# Substitutions in a minibinder against farnesyl pyrophosphate synthase

The target was farnesyl pyrophosphate synthase from Nematocera.

Target sequence: MEQYKTIAIHKTGSGYYLTIASALHLAGYTSPEIFQQAKEILLDIGLFFQIQDDFIDCFGDPKLTGKIGTDIKDGKCTWLSVTCVQRATDAQKEIMREYFGKDDTKAVARVKQLYEELCLPDIYATYEEEFSKRIKRQIDQISQKIPGKIFLFILDKIFKRNL

Starting minibinder sequence: SHPLNLNKEEKEMLIALGKRAIIMLLKEISRARKEGRSKEEIEELKEYIDAVKYFLFKSVGLTEEEVEKLYQEAKKIVEKLN

Modelled complex:
């Protein structure tokens, strides 16, 4: 899990931070403390985006997402596969070894069933709710120092992705 | 992947900010080379450029070709300033 988070922060969170930091620079902000607070917010937003993207690939409605998920059949390291392995019994890990990463409809269905048996949709929903509360408090705090609308804009667009 | 649900103006704004971030990072690479900074520091700046490209591809929803075109435009801008 920590390796997954480190990779997701590096790939996704850094892109958010660097892009939005250019907007803060254009607006004339120079305080290292403001940029450090913005970095913490945007790295966490980027991590959430990646976790949500992983969840949608498996549990998103294809009619709304426009796609059929591929992460299970491609054997991708995702928030779902990592969380599954962390919580699985030895017998459940053998199910992952047998079925994960196979381009076979029945194998994909079996892995998805295992994710449901481990309550991963409920774990995701709890994480999303706790993230939403935490990130909004962080945005409120920085909004006392800078206009927080850019952070709220990004957050709103993430939550309004079709599920 | 599932990009952000952006209207035309919002997408154009994020593209412009991403391009600006890439230009700033390319300028910093040019400065780092002139100052004789380590290969590791220069490689870290290149990884930051890759992170902005990934944001444009995944979150903003540009194609790989569109991201590469934007990157080449940014390189030409920085080359003219050197």
């Amino acid at each position: 899990m920590e390796q997954y988070k480190t990779i997701a922060i590096h790939k996704t969170g850094s892109g958010y931070y660097l892009t939005i930091a250019s907007a803060l620079h254009l607006a004339g902000y120079t305080s290292p403390e403001i940029f450090q607070q913005a970095k913490e917010i945007l790295l966490d937003i980027g991590l959430f985006f990646q976790i949500q993207d992983d969840f949608i690939d498996c549990f998103g409605d294809p009619k709304l997402t426009g796609k059929i998920g591929t992460d299970i059949k491609d054997g991708k390291c995702t928030w779902l596969s990592v969380t599954c392995v962390q919580r699985a019994t030895d017998a459940q890990k053998e199910i992952m070894r047998e079925y994960f990463g196979k381009d076979d409809t029945k194998a994909v269905a079996r892995v998805k069933q295992l994710y449901e048996e481990l309550c991963l949709p409920d774990i995701y929903a709890t994480y999303e709710e706790e993230f939403s509360k935490r990130i909004k408090r962080q945005i409120d705090q920085i909004s006392q120092k800078i206009p927080g609308k850019i952070f709220l804009f990004i957050l709103d667009k993430i939550f309004k992705r079709n599920l | 992947s599932h990009p952000l649900n952006l209207n035309k103006e919002e997408k154009e704004m994020l593209i412009a900010l991403g391009k600006r971030a890439i230009i700033m990072l390319l300028k910093e690479i040019s400065r780092a080379r002139k100052e004789g900074r380590s290969k590791e520091e220069i490689e870290e700046l290149k990884e930051y450029i890759d992170a902005v490209k990934y944001f444009l591809f995944k979150s903003v929803g540009l194609t790989e070709e569109e991201v590469e075109k934007l990157y080449q435009e940014a390189k030409k801008i920085v080359e003219k300033l050197n």

All structures and binding outcomes reported here are computed predictions, with no experimental measurements behind them.

Step 1. Glu10Leu + Leu17Arg was predicted to make the binder far less sticky toward the target than the starting design. In the binder's first helix, Glu10 had packed against target Phe153 and formed a salt bridge with Lys157, while Leu17 had touched target Ala23 and made a backbone hydrogen bond to Ser22. The variant could not be placed reliably. Losing a charge pair or putting a charge beside Ala23 could each have been responsible.

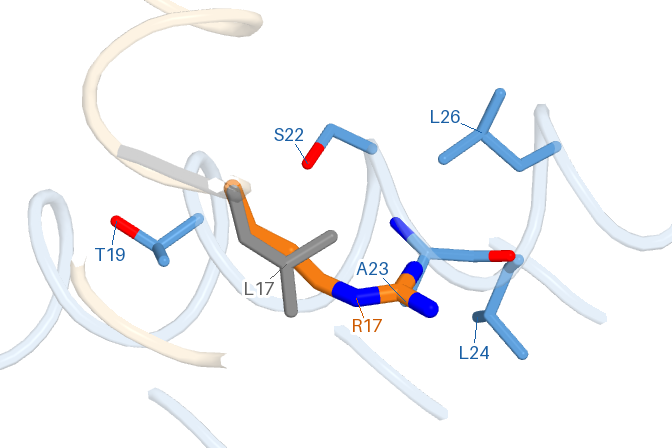
Leu17Arg, overlaid on the earlier pose near target Ser22, Ala23 and Leu26, with the old side chain in gray, the new one in orange and target residues in blue. Dashes in these pictures mark polar contacts in a single prediction; a bond that most other predictions lack is treated as absent in the text.

Step 2. The Ser1Met variant's affinity was estimated to be lower than that of the starting design. Both serine and methionine, at the tip of the binder's N-terminal loop, hydrogen-bonded to target Lys67 through the backbone. The longer, nonpolar side chain added no contact, and the contacts did not explain the decline.

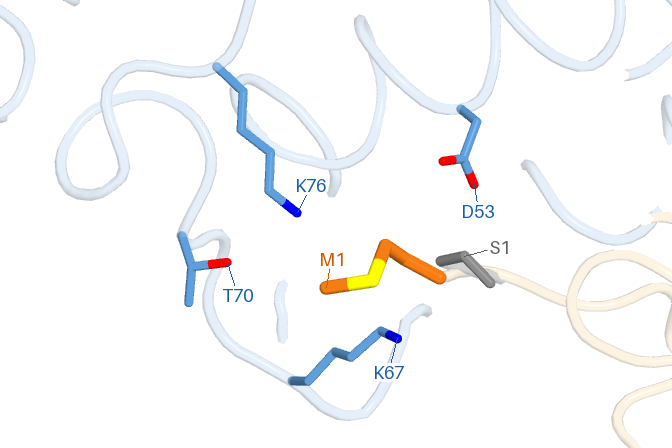
Ser1Met near target Asp53 and Lys67.

Step 3. With Ala21Ser in place, the binder was predicted to hold the target far more loosely. Ala21, in the first helix, had only grazed target Leu18, Thr19 and Ser22, yet the serine variant had no dependable binding pose. Serine favors helices less than alanine does, and its hydroxyl may have been poorly accommodated here.

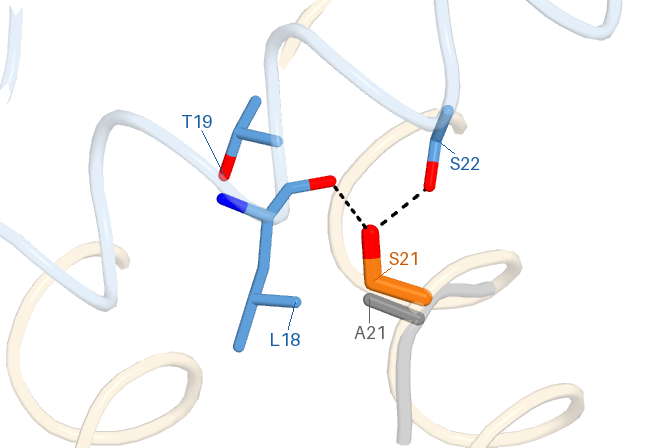
Ala21Ser beside target Leu18, Thr19 and Ser22.

Step 4. The Tyr54Asp form performed better against the target in the predictions and became the best design so far. In the binder's second helix, aspartate packed against target Lys11, as tyrosine had. A short acidic side chain plausibly suited this positively charged neighbor, although no salt bridge was seen. Elsewhere, binder Lys58 gained a hydrogen bond to target Gln50, and binder Ser59 stopped packing against target Tyr16 while keeping its hydrogen bond to it.

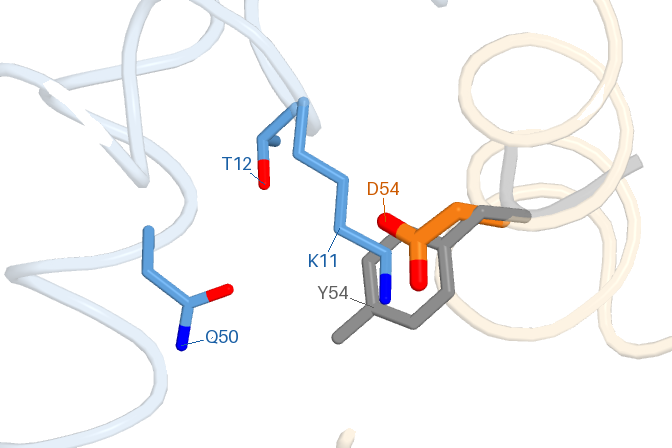
Tyr54Asp with target Lys11, Thr12 and Gln50.

Step 5. For His2Lys, the computed binding verdict was strongly unfavorable relative to the best design so far. His2, in the N-terminal loop, had made backbone hydrogen bonds to target Asp53 and Arg161 and had packed against Ile56, Thr65 and Lys67. With lysine, the binder's placement became uncertain. A flexible, positive side chain may have been a poor replacement for a compact ring so close to the target's Lys67 and Arg161.

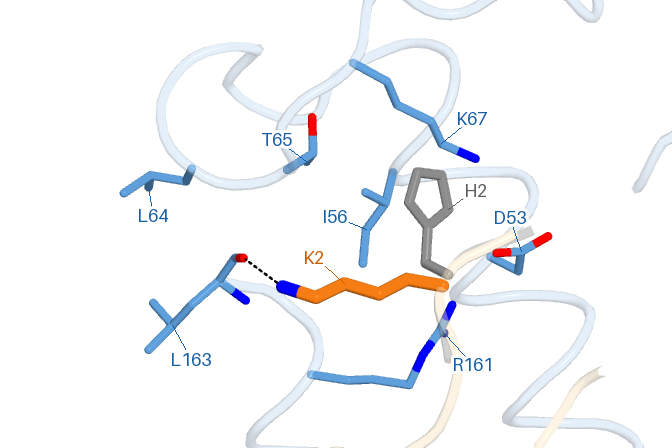
His2Lys among target Asp53, Ile56, Thr65, Lys67 and Arg161.

Step 6. With His2Lys + Ser59Phe, binding was expected to fall sharply from that of the best design so far. Besides replacing the loop histidine, this pair removed the second-helix hydroxyl of Ser59, a residue that had hydrogen-bonded to target Tyr16 and rested against Phe49. No reliable complex emerged. Because His2Lys alone had already caused a large drop, the result showed only that phenylalanine did not make up for it.

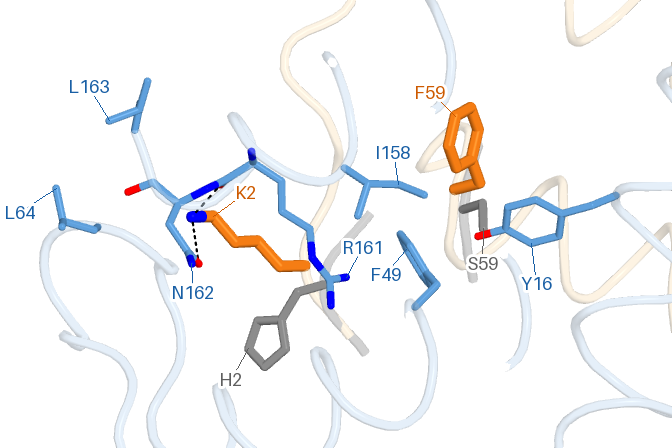
His2Lys + Ser59Phe, with target residues including Tyr16, Phe49 and Arg161.

Step 7. Leu4Trp rendered the modelled binder much less sticky toward the target than the best design so far. Leu4 had reached from the N-terminal loop to target Phe49, Ile158 and Lys157, a largely nonpolar patch. The tryptophan variant did not settle into a clear pose. Its large, rigid ring system probably fitted poorly into the space that leucine had occupied.

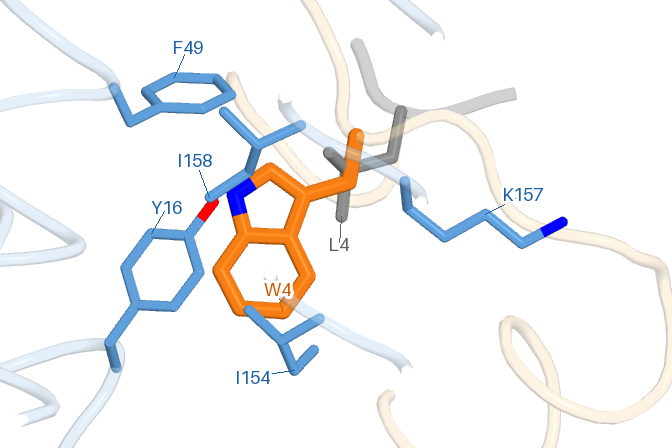
Leu4Trp, overlaid on the earlier pose near target Phe49, Lys157 and Ile158.

Step 8. The Ala51Leu variant's affinity was estimated to be below that of the best design so far. Ala51, in the second helix, had sat against target Ser14, whereas leucine reached His10, Lys11 and Leu18. Binder Met24 also gained packing with target Ser22, and binder Ser59 regained it with target Tyr16. However, binder Asn5 lost its backbone hydrogen bond to target Lys157, and binder Asp54 lost contact with target Lys11. The added bulk appeared to shift the binder, at a cost that the new packing did not repay.

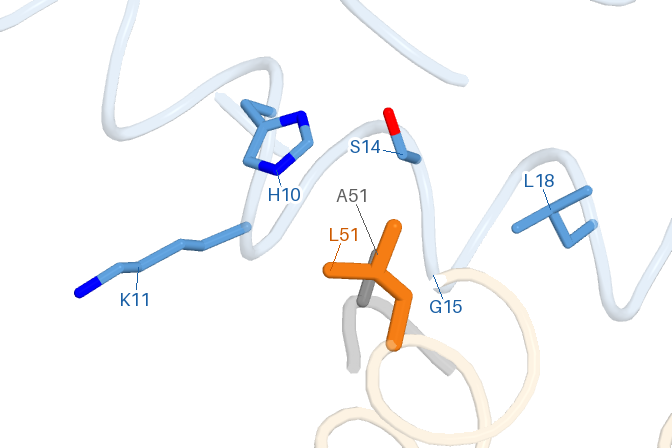
Ala51Leu with target His10, Lys11, Ser14 and Leu18.

Step 9. Once Ser59Tyr was introduced, the binder was predicted to bind far more loosely than the best design so far. Ser59 had hydrogen-bonded to target Tyr16 and touched Phe49, and the variant had no trustworthy pose. Tyrosine kept a hydroxyl but carried it at the far end of a ring, probably beyond the position needed for that bond. The ring may also have crowded the target's two aromatic residues.

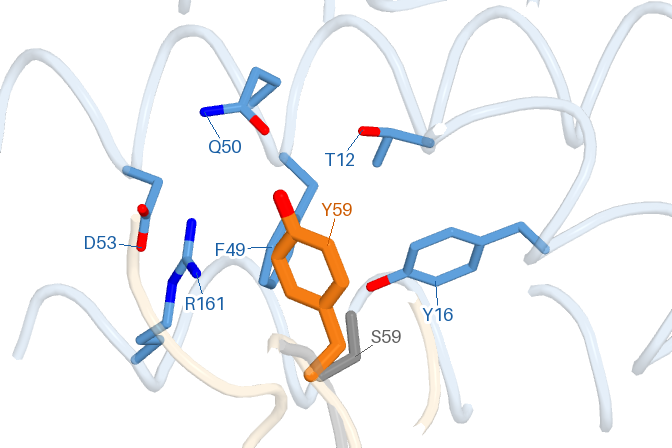
Ser59Tyr, overlaid on the earlier pose near target Tyr16 and Phe49.

Step 10. The Glu10Gln + Leu14Ala form was predicted to perform much worse than the best design so far. Both first-helix residues had packed against target Phe153, and Glu10 had also paired with target Lys157. The variant's binding position was unresolved. Glutamine removed the negative charge and alanine removed most of a hydrophobic side chain, but the two effects could not be separated.

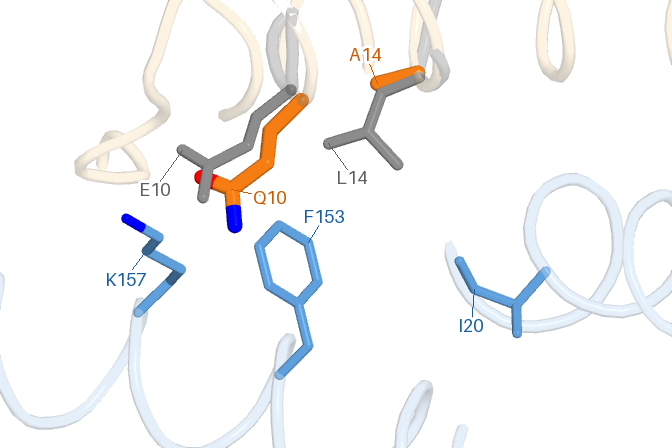
Glu10Gln + Leu14Ala, overlaid on the earlier pose near target Ile20, Phe153 and Lys157.

Step 11. For Ala21Pro, the predicted verdict on binding was strongly unfavorable against the best design so far. The light contacts of Ala21 with target Leu18, Thr19 and Ser22 gave way to an uncertain pose. Proline lacks the backbone hydrogen that a helix needs and may have bent the binder's first helix. Together with Ala21Ser, this suggested that alanine mattered more for the binder's shape than for direct contact.

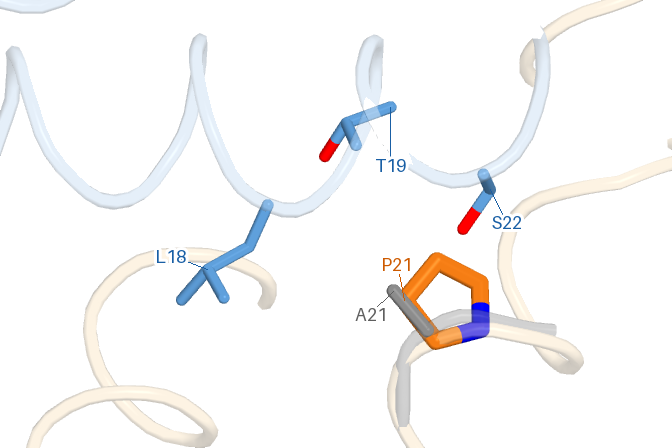
Ala21Pro, overlaid on the earlier pose beside target Leu18, Thr19 and Ser22.

Step 12. With Ser1Thr + Asp54Glu, binding was expected to decrease greatly relative to the best design so far. Binder Thr1 kept the backbone hydrogen bond to target Lys67, but binder Glu54 made no stable contact with the target, where aspartate had packed against Lys11. This hinted that negative charge alone was not enough at position 54. Threonine could have contributed too, since Ser1Met had lowered predicted binding with the same backbone bond intact.

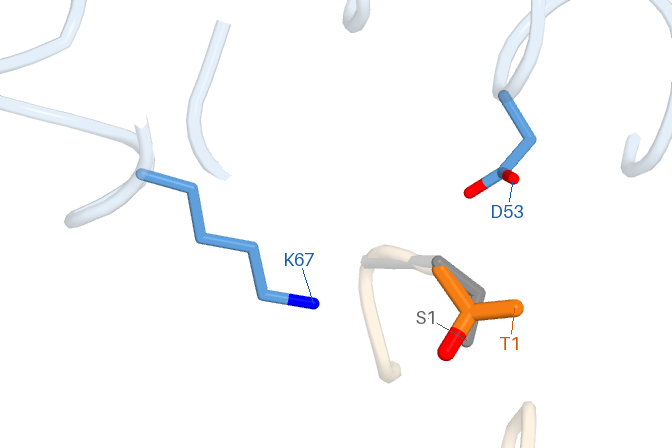
Ser1Thr near target Asp53 and Lys67.

Step 13. Leu4Glu was predicted to leave the binder far less sticky toward the target than the best design so far. It put a carboxylate where the loop leucine had met target Phe49, Lys157 and Ile158, and no convincing pose was found. Any attraction to the lysine was presumably outweighed by lost nonpolar packing and the cost of shielding a charge from water.

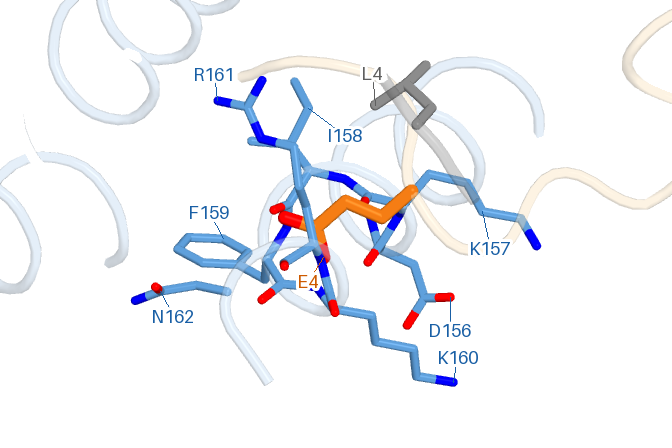
Leu4Glu, overlaid on the earlier pose near target Lys157, Ile158 and Arg161.

Step 14. The Leu14Tyr variant's affinity was estimated to be much lower than that of the best design so far. Leu14 had packed against target Phe153 from the first helix, and with tyrosine the binder could not be positioned with confidence. Although aromatic rings often pack well together, this larger, hydroxyl-bearing side chain may not have fitted between the helix and the target.

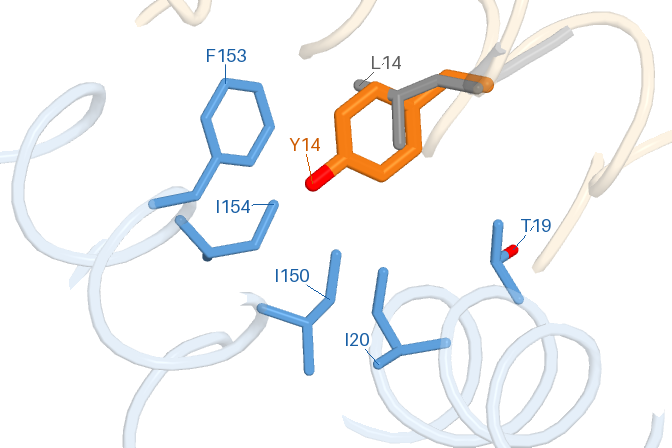
Leu14Tyr, overlaid on the earlier pose near target Thr19, Ile20 and Phe153.

Step 15. With Met24Leu + Ser59Thr, the binder was predicted to bind more tightly, and this variant became the best design so far, retaining Asp54. In the first helix, Met24 had brushed target Ser22 and His25, while Leu24 made no lasting target contact. Binder Thr59 kept the hydrogen bond to target Tyr16 and packed against that residue, whereas serine had packed against Phe49. Threonine's short reach and added methyl group offered a plausible explanation, but neither substitution was tested alone.

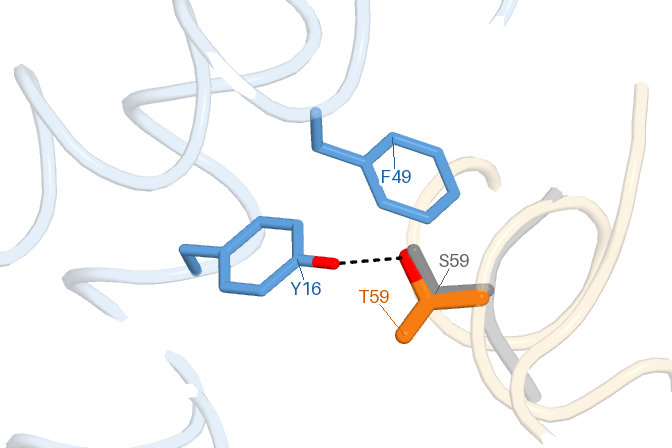
Ser59Thr with target Tyr16 and Phe49.

Step 16. The Leu14Val form performed far worse in the predictions than the best design so far. In that design, binder Leu14 only lightly touched target Thr19, Ile20 and Phe153, yet valine left the complex poorly defined. Valine is shorter and less suited to a helix. With tyrosine also disfavored, leucine's particular shape seemed important, perhaps partly for the binder's own packing.

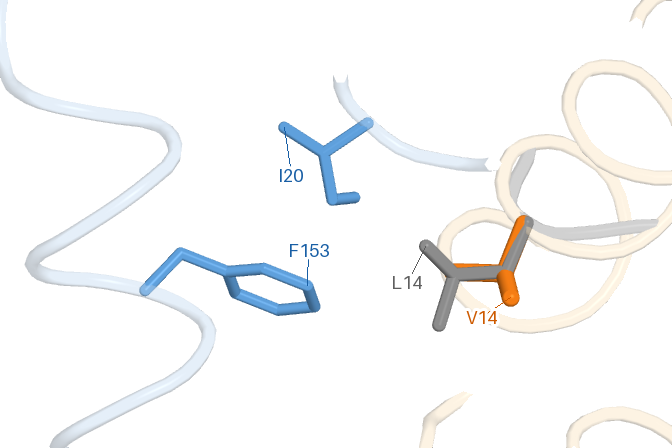
Leu14Val, overlaid on the earlier pose near target Ile20 and Phe153.

Step 17. For Leu4Met, the computed binding verdict was strongly unfavorable compared with the best design so far. There, the loop leucine packed against target Lys157 and Ile158, but the methionine variant yielded no reliable pose. Methionine is nonpolar and similar in size, though unbranched and more flexible. Along with the tryptophan and glutamate results, this suggested that the patch required leucine's shape as well as its hydrophobicity.

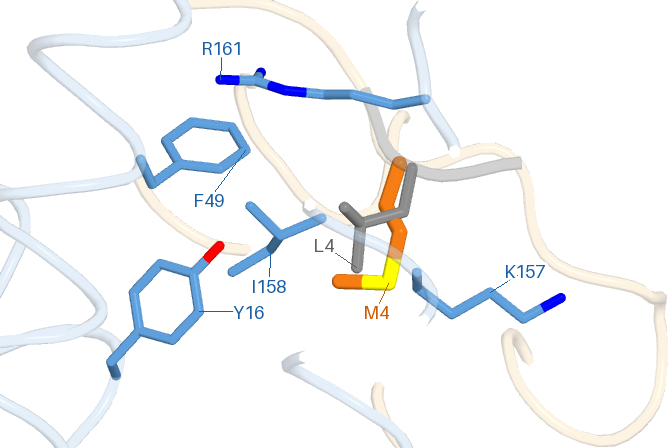
Leu4Met, overlaid on the earlier pose near target Phe49, Lys157 and Ile158.

Step 18. With Leu17Tyr, binding was expected to increase relative to the best design so far, and the substitution was kept. In the first helix, tyrosine preserved the backbone hydrogen bond to target Ser22 and the packing against Ala23, and it also reached Thr19. Nearby, binder Arg20 gained a hydrogen bond to target His25. The broad, uncharged ring probably covered these small residues of the target helix more fully than leucine had.

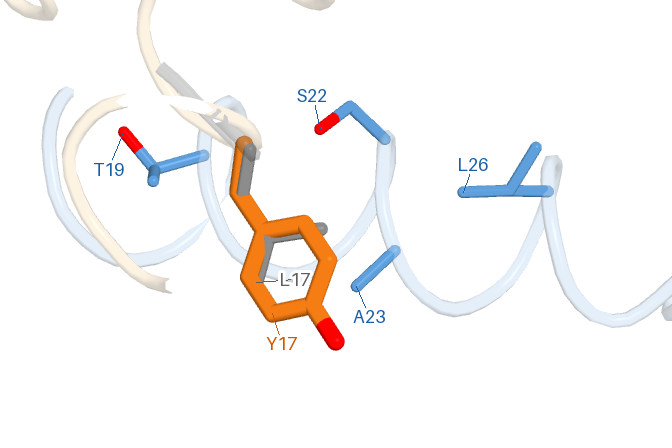
Leu17Tyr with target Thr19, Ser22, Ala23 and Leu26.

The best design overall carried Leu17Tyr + Met24Leu + Tyr54Asp + Ser59Thr. It was predicted to bind far better than the starting design, and its interface was modelled with confidence.

Final minibinder sequence: SHPLNLNKEEKEMLIAYGKRAIILLLKEISRARKEGRSKEEIEELKEYIDAVKDFLFKTVGLTEEEVEKLYQEAKKIVEKLN

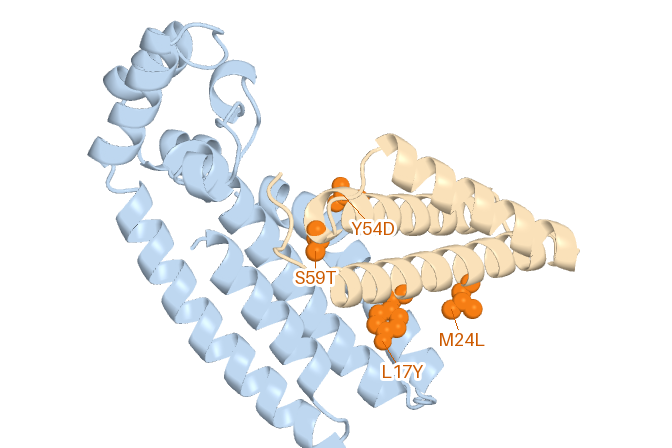
The final complex, with the target in pale blue, the binder in pale orange and the side chains that differ from the start as orange spheres.

The predictions favored a binder that engaged this target with a loop and two helices. In the loop, they favored Ser1 beside target Lys67, His2 among target Asp53, Ile56, Thr65, Lys67 and Arg161, and Leu4 against target Phe49, Lys157 and Ile158. Lysine at position 2 was strongly disfavored, as were bulky, acidic and even similarly sized replacements at position 4.

In the first helix, the predictions favored an aromatic Tyr17 over target Thr19 and Ala23, with Leu14 and Ala21 left unchanged despite their slight contacts. The acidic Glu10 paired with target Lys157 and, with binder Met13, covered target Phe153, although it was never varied alone. Binder Arg20 added hydrogen bonds to target Ser22 and His25.

In the second helix, the predictions favored short side chains: Ala51 against target Ser14, an acidic Asp54 beside target Lys11, and a small hydroxyl-bearing residue at position 59 for target Tyr16, with threonine favored in combination with Leu24. Around these, binder Tyr48, Val52 and Phe55 packed along the target helix from Gly15 to Thr19, while binder Glu47 and Lys58 hydrogen-bonded to target His10 and Gln50, respectively. The predictions argued against added bulk at position 51, aromatic rings at positions 14 and 59, and residues that weaken a helix at position 21.